# Fitting a minibinder to a surface of mixed chemistry

How should a small protein meet a surface where methionine, leucine and aromatic rings lie among charged side chains? Covering nonpolar groups is generally favourable, but polar groups stripped of water need new partners. The target here, a bacterial ATP-binding protein, poses this problem to a 63-residue, three-helix minibinder.

Target sequence: MEKVIMSWSGGKDSAMALYTILGAGQYAVAALLTTVTEGYDRISMHGVRRSLLEEQSRSLDIPVEKIYISQKSSNEEYEARLKEKLLFYRQRGVSSVVIGDIFLEDLRKYREENLAKIGMQGIFPLWKRDTRELARTFINLGFKAVITCVDTQHLGREFAGREFDQQFLSDLPPRVDPCGENGEFHSFVYDGHIFQRPITHQKGEIVLRDSRFCYCDLLPGVG

Starting binder sequence: SPYSDPDDFNGLRSRGAKLLDEFFAEVGDRLTDAEKEKARNQYRIFQKTGDLDHFARYLAQFE

Predicted structure:
Amino acid sequence: MEKVIMSWSGGKDSAMALYTILGAGQYAVAALLTTVTEGYDRISMHGVRRSLLEEQSRSLDIPVEKIYISQKSSNEEYEARLKEKLLFYRQRGVSSVVIGDIFLEDLRKYREENLAKIGMQGIFPLWKRDTRELARTFINLGFKAVITCVDTQHLGREFAGREFDQQFLSDLPPRVDPCGENGEFHSFVYDGHIFQRPITHQKGEIVLRDSRFCYCDLLPGVG
Amino acid sequence: SPYSDPDDFNGLRSRGAKLLDEFFAEVGDRLTDAEKEKARNQYRIFQKTGDLDHFARYLAQFE
């Protein structure tokens, strides 16, 4: 089997991409790869706590490589840390990174160009899939997810903290992508076929930032 | 408080949004609709990647 890295946000698209490549029967996932912000100990851009990321890693039975970036880190420092980590895997026979991107052409080009700098390729198992069908498939496969961030320019703040289910899809404004590929929302996946057990969690505060980005904090569960 | 702030790990999301708003305020009147959409698409790349420097370099070419 070909060994690969899974680019892991903890959200729906990453989970569907992982499900897809595990089901193909020709890939072995050596690790998940996630950027975490020092100081707040949260997944970069998504804000989910590192402890919940680690619970996902344990429930998937796949180790997670965390790239720590400080609030003061330059993009050059981030790129150097990412490159070092990926080269470690490249030296161990890993030449491909699985990425859950769906239809943004320039984003795919950005990913491929950066990976090519270190002699690696991208695998895009969800590429150009119909996003409404993909969202329905995610739900029908039994995946569970919570909406952790919404961009209120596209989606009302009341959607933060909701479950990603059929009612959520029904309630979406027509112009909002059902998978949030344009940045409309982000999610945290806490259950589904590839997980050995549900990730326990509690919904915390709903916080509006900059009159635009509404977040639902997720706390570790008590178990 | 930092305890209740789930996404204030360096303000990247807000910094990117501010950069786009300032760009449109400064040069928007000189842009075609196609150029505006390209800038919005570059912002979507930033939202997915967190790469603010890549986004800023794209916008700087219009200065």

All structures and outcomes are computed predictions, untested by experiment. Every change is made in the binder, and each mutant is compared with the parent sequence, meaning the best design so far.

## p.Arg13Phe, p.Ser14Ala and p.Ala17Arg

Problem: What consequence do these helix 1 changes have for binding?

Solution: Predicted binding becomes far weaker, so the parent sequence stays. Binder Phe13 still lies against target Met45 and Phe213, but lacks arginine's hydrogen bonds to target His186, Tyr215 and the Met45 backbone. Binder Ala14 loses a hydrogen bond to target Asp210, while Arg17 gives up target Phe213 and sits near the like-charged Arg212. Lost bonds and repulsion may both contribute.

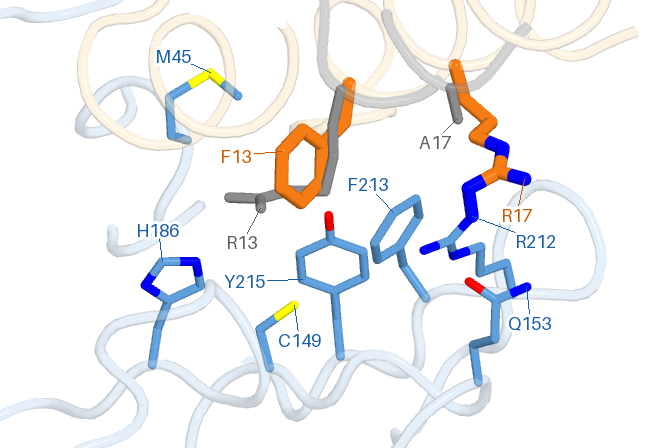
Changes p.Arg13Phe and p.Ala17Arg, with old side chains gray, new ones orange, and target residues including Met45, His186, Arg212 and Phe213 blue. The close-ups each come from a single predicted structure, whose polar contacts are dashed; a bond that most other predictions lack is treated as absent in the text.

## p.Leu12Tyr

Problem: What does this helix 1 change do to affinity?

Solution: Nothing meaningful; predicted affinity holds steady, and leucine stays. Either side chain rests on target Met45, so the ring seems to add little. Binder Pro6 loses touch with target Val207 and Tyr215 at no evident cost.

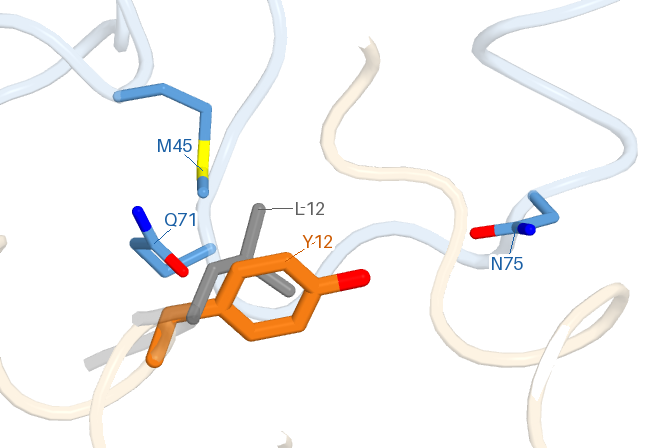
The p.Leu12Tyr change beside target Met45, Gln71 and Asn75.

## p.Ser14Lys

Problem: Would you expect this helix 1 change to destabilise the complex?

Solution: No, modelled stability stays about the same, and serine is retained. Lysine replaces the hydrogen bond to target Asp210 with a salt bridge, plausibly an even trade between polar interactions.

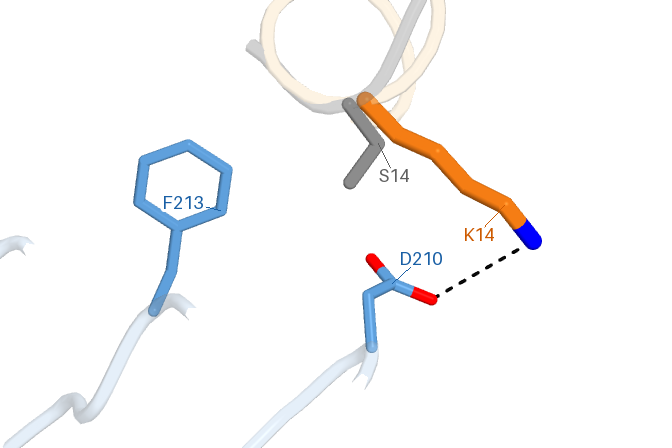
The p.Ser14Lys change with target Asp210 and Phe213.

## p.Phe9Gln, p.Ser14Leu and p.His54Leu

Problem: If these were the only differences from the parent sequence, would binding remain the same?

Solution: No, it is predicted to decrease, and the mutant is set aside. In helix 1, binder Phe9 touches target Tyr40 and Met45 and makes a backbone hydrogen bond to Gln71, whereas glutamine finds no lasting partner. Binder Leu14 reaches target Phe213 but cannot hydrogen-bond to Asp210. In helix 3, Leu54 keeps histidine's contact with target Tyr110. The losses in helix 1 could explain the decline, though no change is isolated.

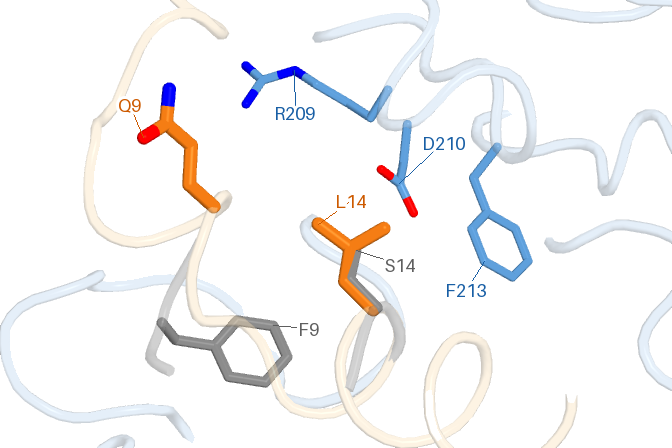
Changes p.Phe9Gln and p.Ser14Leu with target Arg209, Asp210 and Phe213, the old binder superimposed on the new pose.

## p.Tyr3Trp, p.Asp8Ser and p.Phe9Pro

Problem: Which direction does binding move with these changes?

Solution: Upward in the prediction, and this mutant becomes the parent sequence. In the binder's opening loop, Tyr3 only grazes the target, whereas Trp3 lies against target Val207, Tyr215 and Asp217. Binder Ser8 meets target Tyr40, which aspartate hardly reaches, and hydrogen-bonds to Arg209. Binder Pro9 keeps target Tyr40 and exchanges Met45 and Gln71 for Thr37. The broad indole may bury more surface, and proline often suits the start of a helix, but the credit belongs to the group.

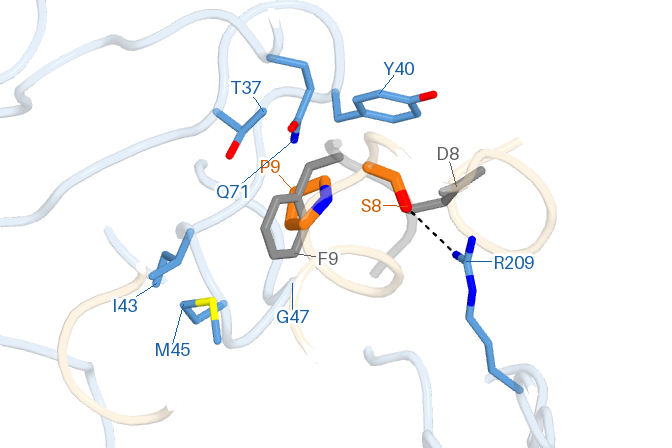
Changes p.Phe9Pro and p.Asp8Ser among target residues including Thr37, Tyr40, Met45 and Arg209.

## p.Arg13Phe

Problem: What consequence does this change alone have for binding?

Solution: Computed binding becomes weaker, so arginine stays. Phenylalanine preserves the packing against target Met45, His186 and Phe213, but cannot donate hydrogen bonds to His186 or the Met45 backbone. Binder Phe46 also loses target Met45. Filling this space apparently matters less without the polar bonds that arginine supplies.

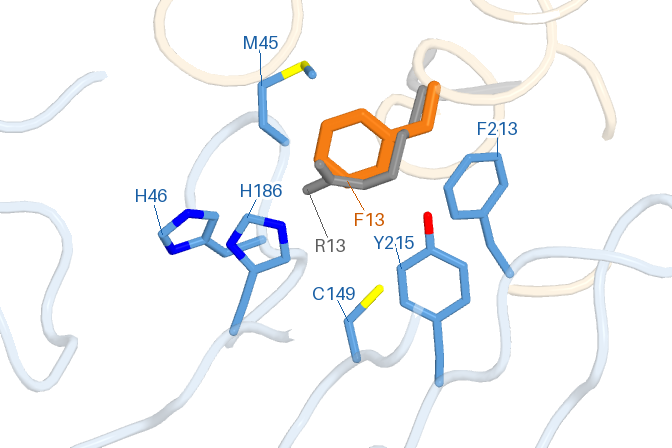
The p.Arg13Phe change amid target residues including Met45, His186 and Phe213.

## p.Ser8Leu, p.Arg13Val and p.His54Met

Problem: What do these changes do to affinity?

Solution: They lower predicted affinity, and none is kept. Binder Leu8 retains target Tyr40 but loses the hydrogen bond to Arg209. Binder Val13 touches target Met45 and Phe213 without arginine's hydrogen bonds, while Met54 still meets target Tyr110. Given the preceding mutant, losing arginine probably contributes.

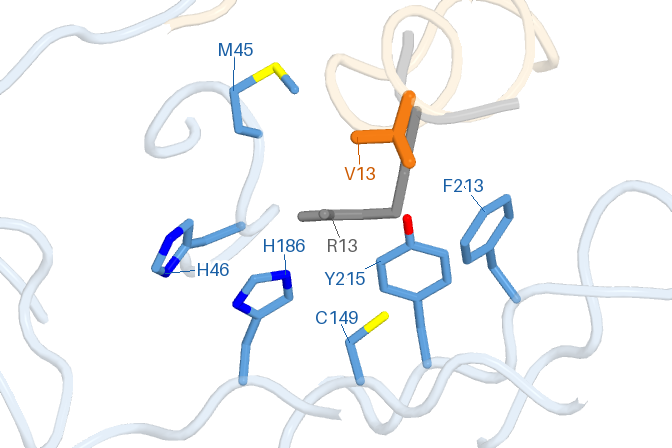
The p.Arg13Val change with target residues including Met45, His186 and Phe213.

## p.Ser4Asp

Problem: Would you expect this change in the opening loop to destabilise the complex?

Solution: No, predicted stability is about the same, so serine remains. Aspartate turns a glancing contact with target Arg209 into a salt bridge, but binder Pro2 and Asp5 lose their backbone hydrogen bonds to that arginine. The effects may cancel.

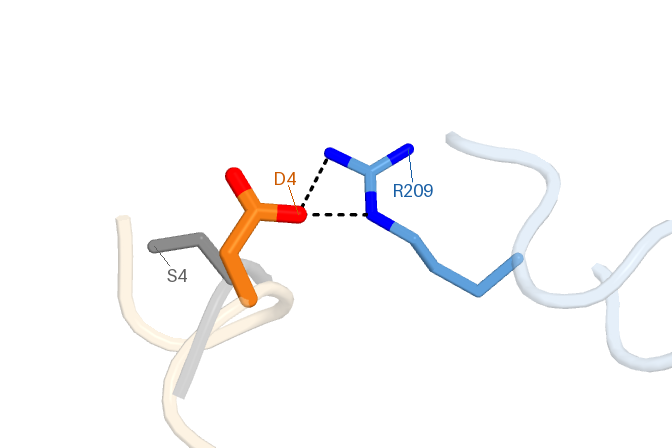
The p.Ser4Asp change beside target Arg209.

## p.Ile45Val

Problem: If this helix 2 change were the only difference from the parent sequence, would binding remain the same?

Solution: No, it is predicted to increase, and valine joins the parent sequence. Although one carbon smaller, it keeps isoleucine's contacts with target Asp106 and Leu107 and adds Tyr110. Elsewhere, binder Arg13 trades packing on target His186 for Cys149. The shorter branch may let helix 2 settle more comfortably against the target helix.

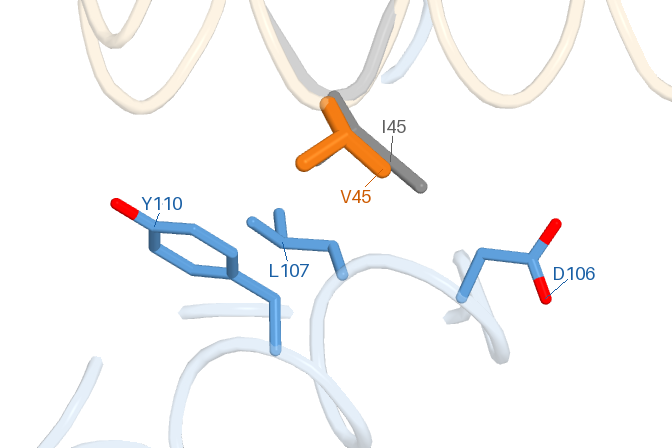
The p.Ile45Val change with target Asp106, Leu107 and Tyr110.

## p.Ser14Ala

Problem: Which direction does binding move with this change alone?

Solution: Nowhere; modelled binding stays essentially flat, and serine is kept. Alanine touches target Asp210 without hydrogen-bonding to it, while binder Asn10 gains a hydrogen bond to target Tyr215. Serine's bond appears either dispensable or readily compensated.

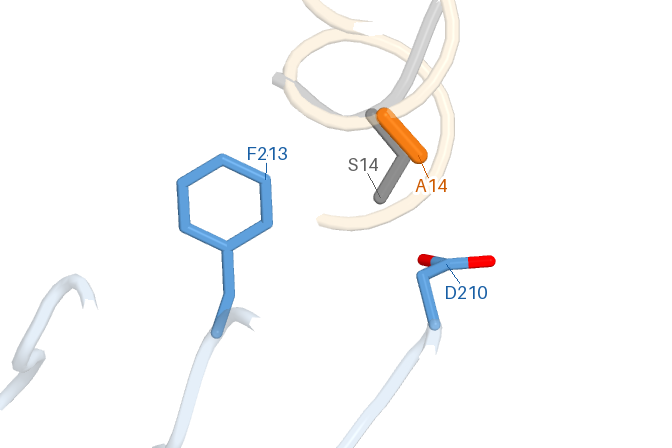
The p.Ser14Ala change near target Asp210 and Phe213.

## p.Asn10Ala

Problem: What consequence does this helix 1 change have for binding?

Solution: Predicted binding becomes stronger, and alanine is carried forward. Both residues rest against target Tyr215. Binder Asp51 gains a hydrogen bond to target Asn75, but binder Asp5 and Asp7 lose backbone bonds to target Arg209 and Gln71, respectively. These contacts do not clearly explain the gain. Alanine's preference for helices, or its lower cost of burial, may help.

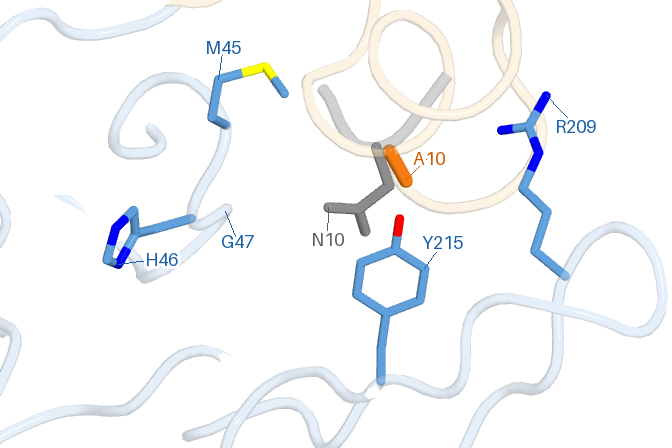
The p.Asn10Ala change among target residues including Gly47, Arg209 and Tyr215.

## p.Asp5Asn, p.Leu12Val and p.Gln47Glu

Problem: What do these changes do to affinity?

Solution: Nothing meaningful; computed affinity holds steady, and the parent sequence stands. In the opening loop, Asn5 preserves aspartate's hydrogen bond to target Tyr40. Binder Val12 loses target Gln71 and only brushes Met45. In helix 2, Glu47 hydrogen-bonds to target His186, where glutamine makes only marginal contacts. The new bond may offset the lost packing.

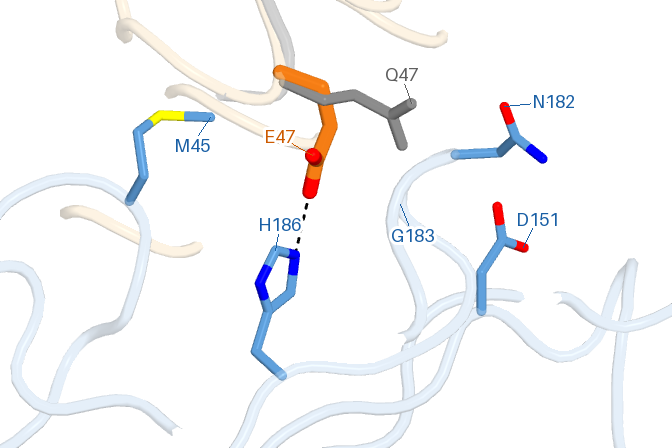
The p.Gln47Glu change with target residues including Asp151, Asn182 and His186.

## p.Pro9Met, p.Ala10Glu and p.Arg57Thr

Problem: Would you expect these changes to destabilise the complex?

Solution: Yes, the complex is predicted to be less stable, so they are dropped. Binder Met9 keeps target Thr37 but exchanges Tyr40 and Gly47 for Ser44 and Met45. Binder Glu10 brings a charge to alanine's place against target Tyr215, and Thr57 in helix 3 loses a faint contact with target Asn75. Removing proline's rigidity or partly burying a carboxylate could each be costly.

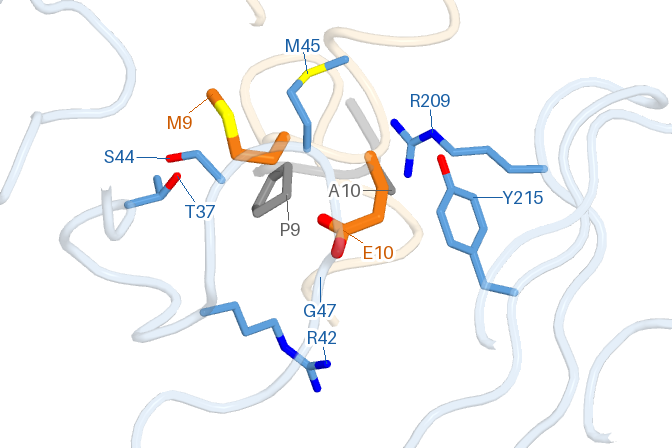
Changes p.Pro9Met and p.Ala10Glu with target residues including Thr37, Ser44, Met45 and Tyr215.

## p.Ala10Trp, p.Lys38Tyr and p.Thr49Tyr

Problem: With only these differences from the parent sequence, would binding remain the same?

Solution: No, it is predicted to fall sharply, and the parent sequence stays. Binder Trp10 extends beyond target Tyr215 to Tyr40, Arg42 and Gly47, while binder Pro9 loses target Gly47. In helix 2, Tyr38 replaces a salt bridge to target Asp106 with a hydrogen bond, and Tyr49 touches target Leu107 as well as Tyr110. Added contact need not mean better fit: crowding and the lost charge pair are plausible causes, which this mutant cannot separate.

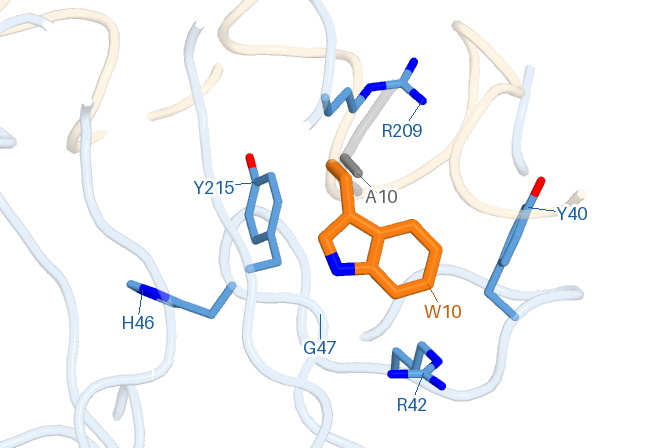
The p.Ala10Trp change among target residues including Tyr40, Arg42, Gly47 and Tyr215.

## p.Leu12Phe

Problem: Which direction does binding move with this helix 1 change?

Solution: Neither way; predicted binding stays about level, and leucine remains. Phenylalanine meets target Met45 and Gln71 just as leucine does, suggesting that, as with tyrosine, a ring offers no advantage here.

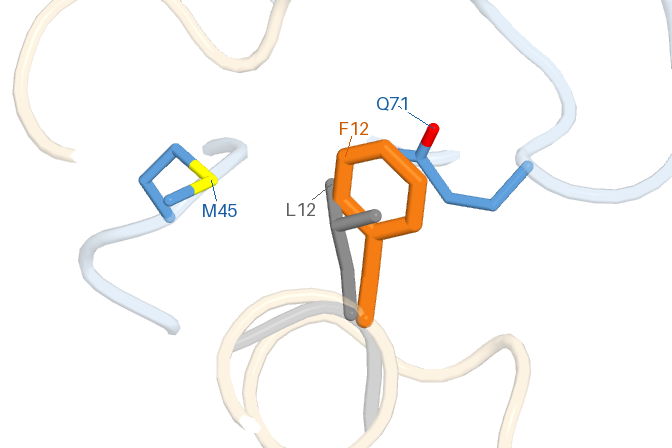
The p.Leu12Phe change beside target Met45 and Gln71.

## What this target wants from a binder

The best design carries p.Tyr3Trp, p.Asp8Ser, p.Phe9Pro, p.Asn10Ala and p.Ile45Val. It is predicted to bind far better than the start, with a confidently modelled interface.

Final binder sequence: SPWSDPDSPAGLRSRGAKLLDEFFAEVGDRLTDAEKEKARNQYRVFQKTGDLDHFARYLAQFE

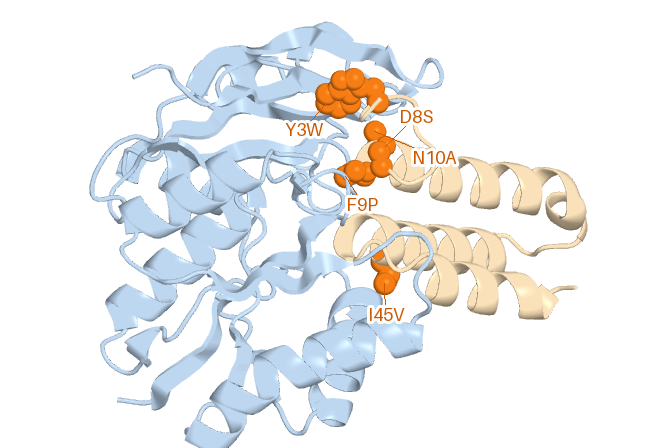
The whole final complex, with the target pale blue, the binder pale orange and side chains that differ from the start as orange spheres.

The predictions favour arginine at binder position 13, where it combines packing with hydrogen bonds to target His186, Tyr215 and the Met45 backbone. They favour binder Trp3, Ser8 and Pro9 as a set, placing a large ring on target Val207 and Tyr215 and compact residues against Tyr40. Small nonpolar side chains do best at binder positions 10 and 45, with alanine facing target Tyr215 and valine facing Leu107 and Tyr110. Binder Lys38 pairs with target Asp106, and binder Lys48 with target Asp13 and Glu181, although neither lysine is tested alone.

Binder positions 12 and 14 look tolerant, the first accepting leucine or an aromatic ring and the second serine, alanine or lysine. The predictions argue against a hydrophobic replacement for binder Arg13. Less certainly, because these changes come in groups, they also discourage bulk or negative charge at binder position 10 and a positive charge beside target Arg212.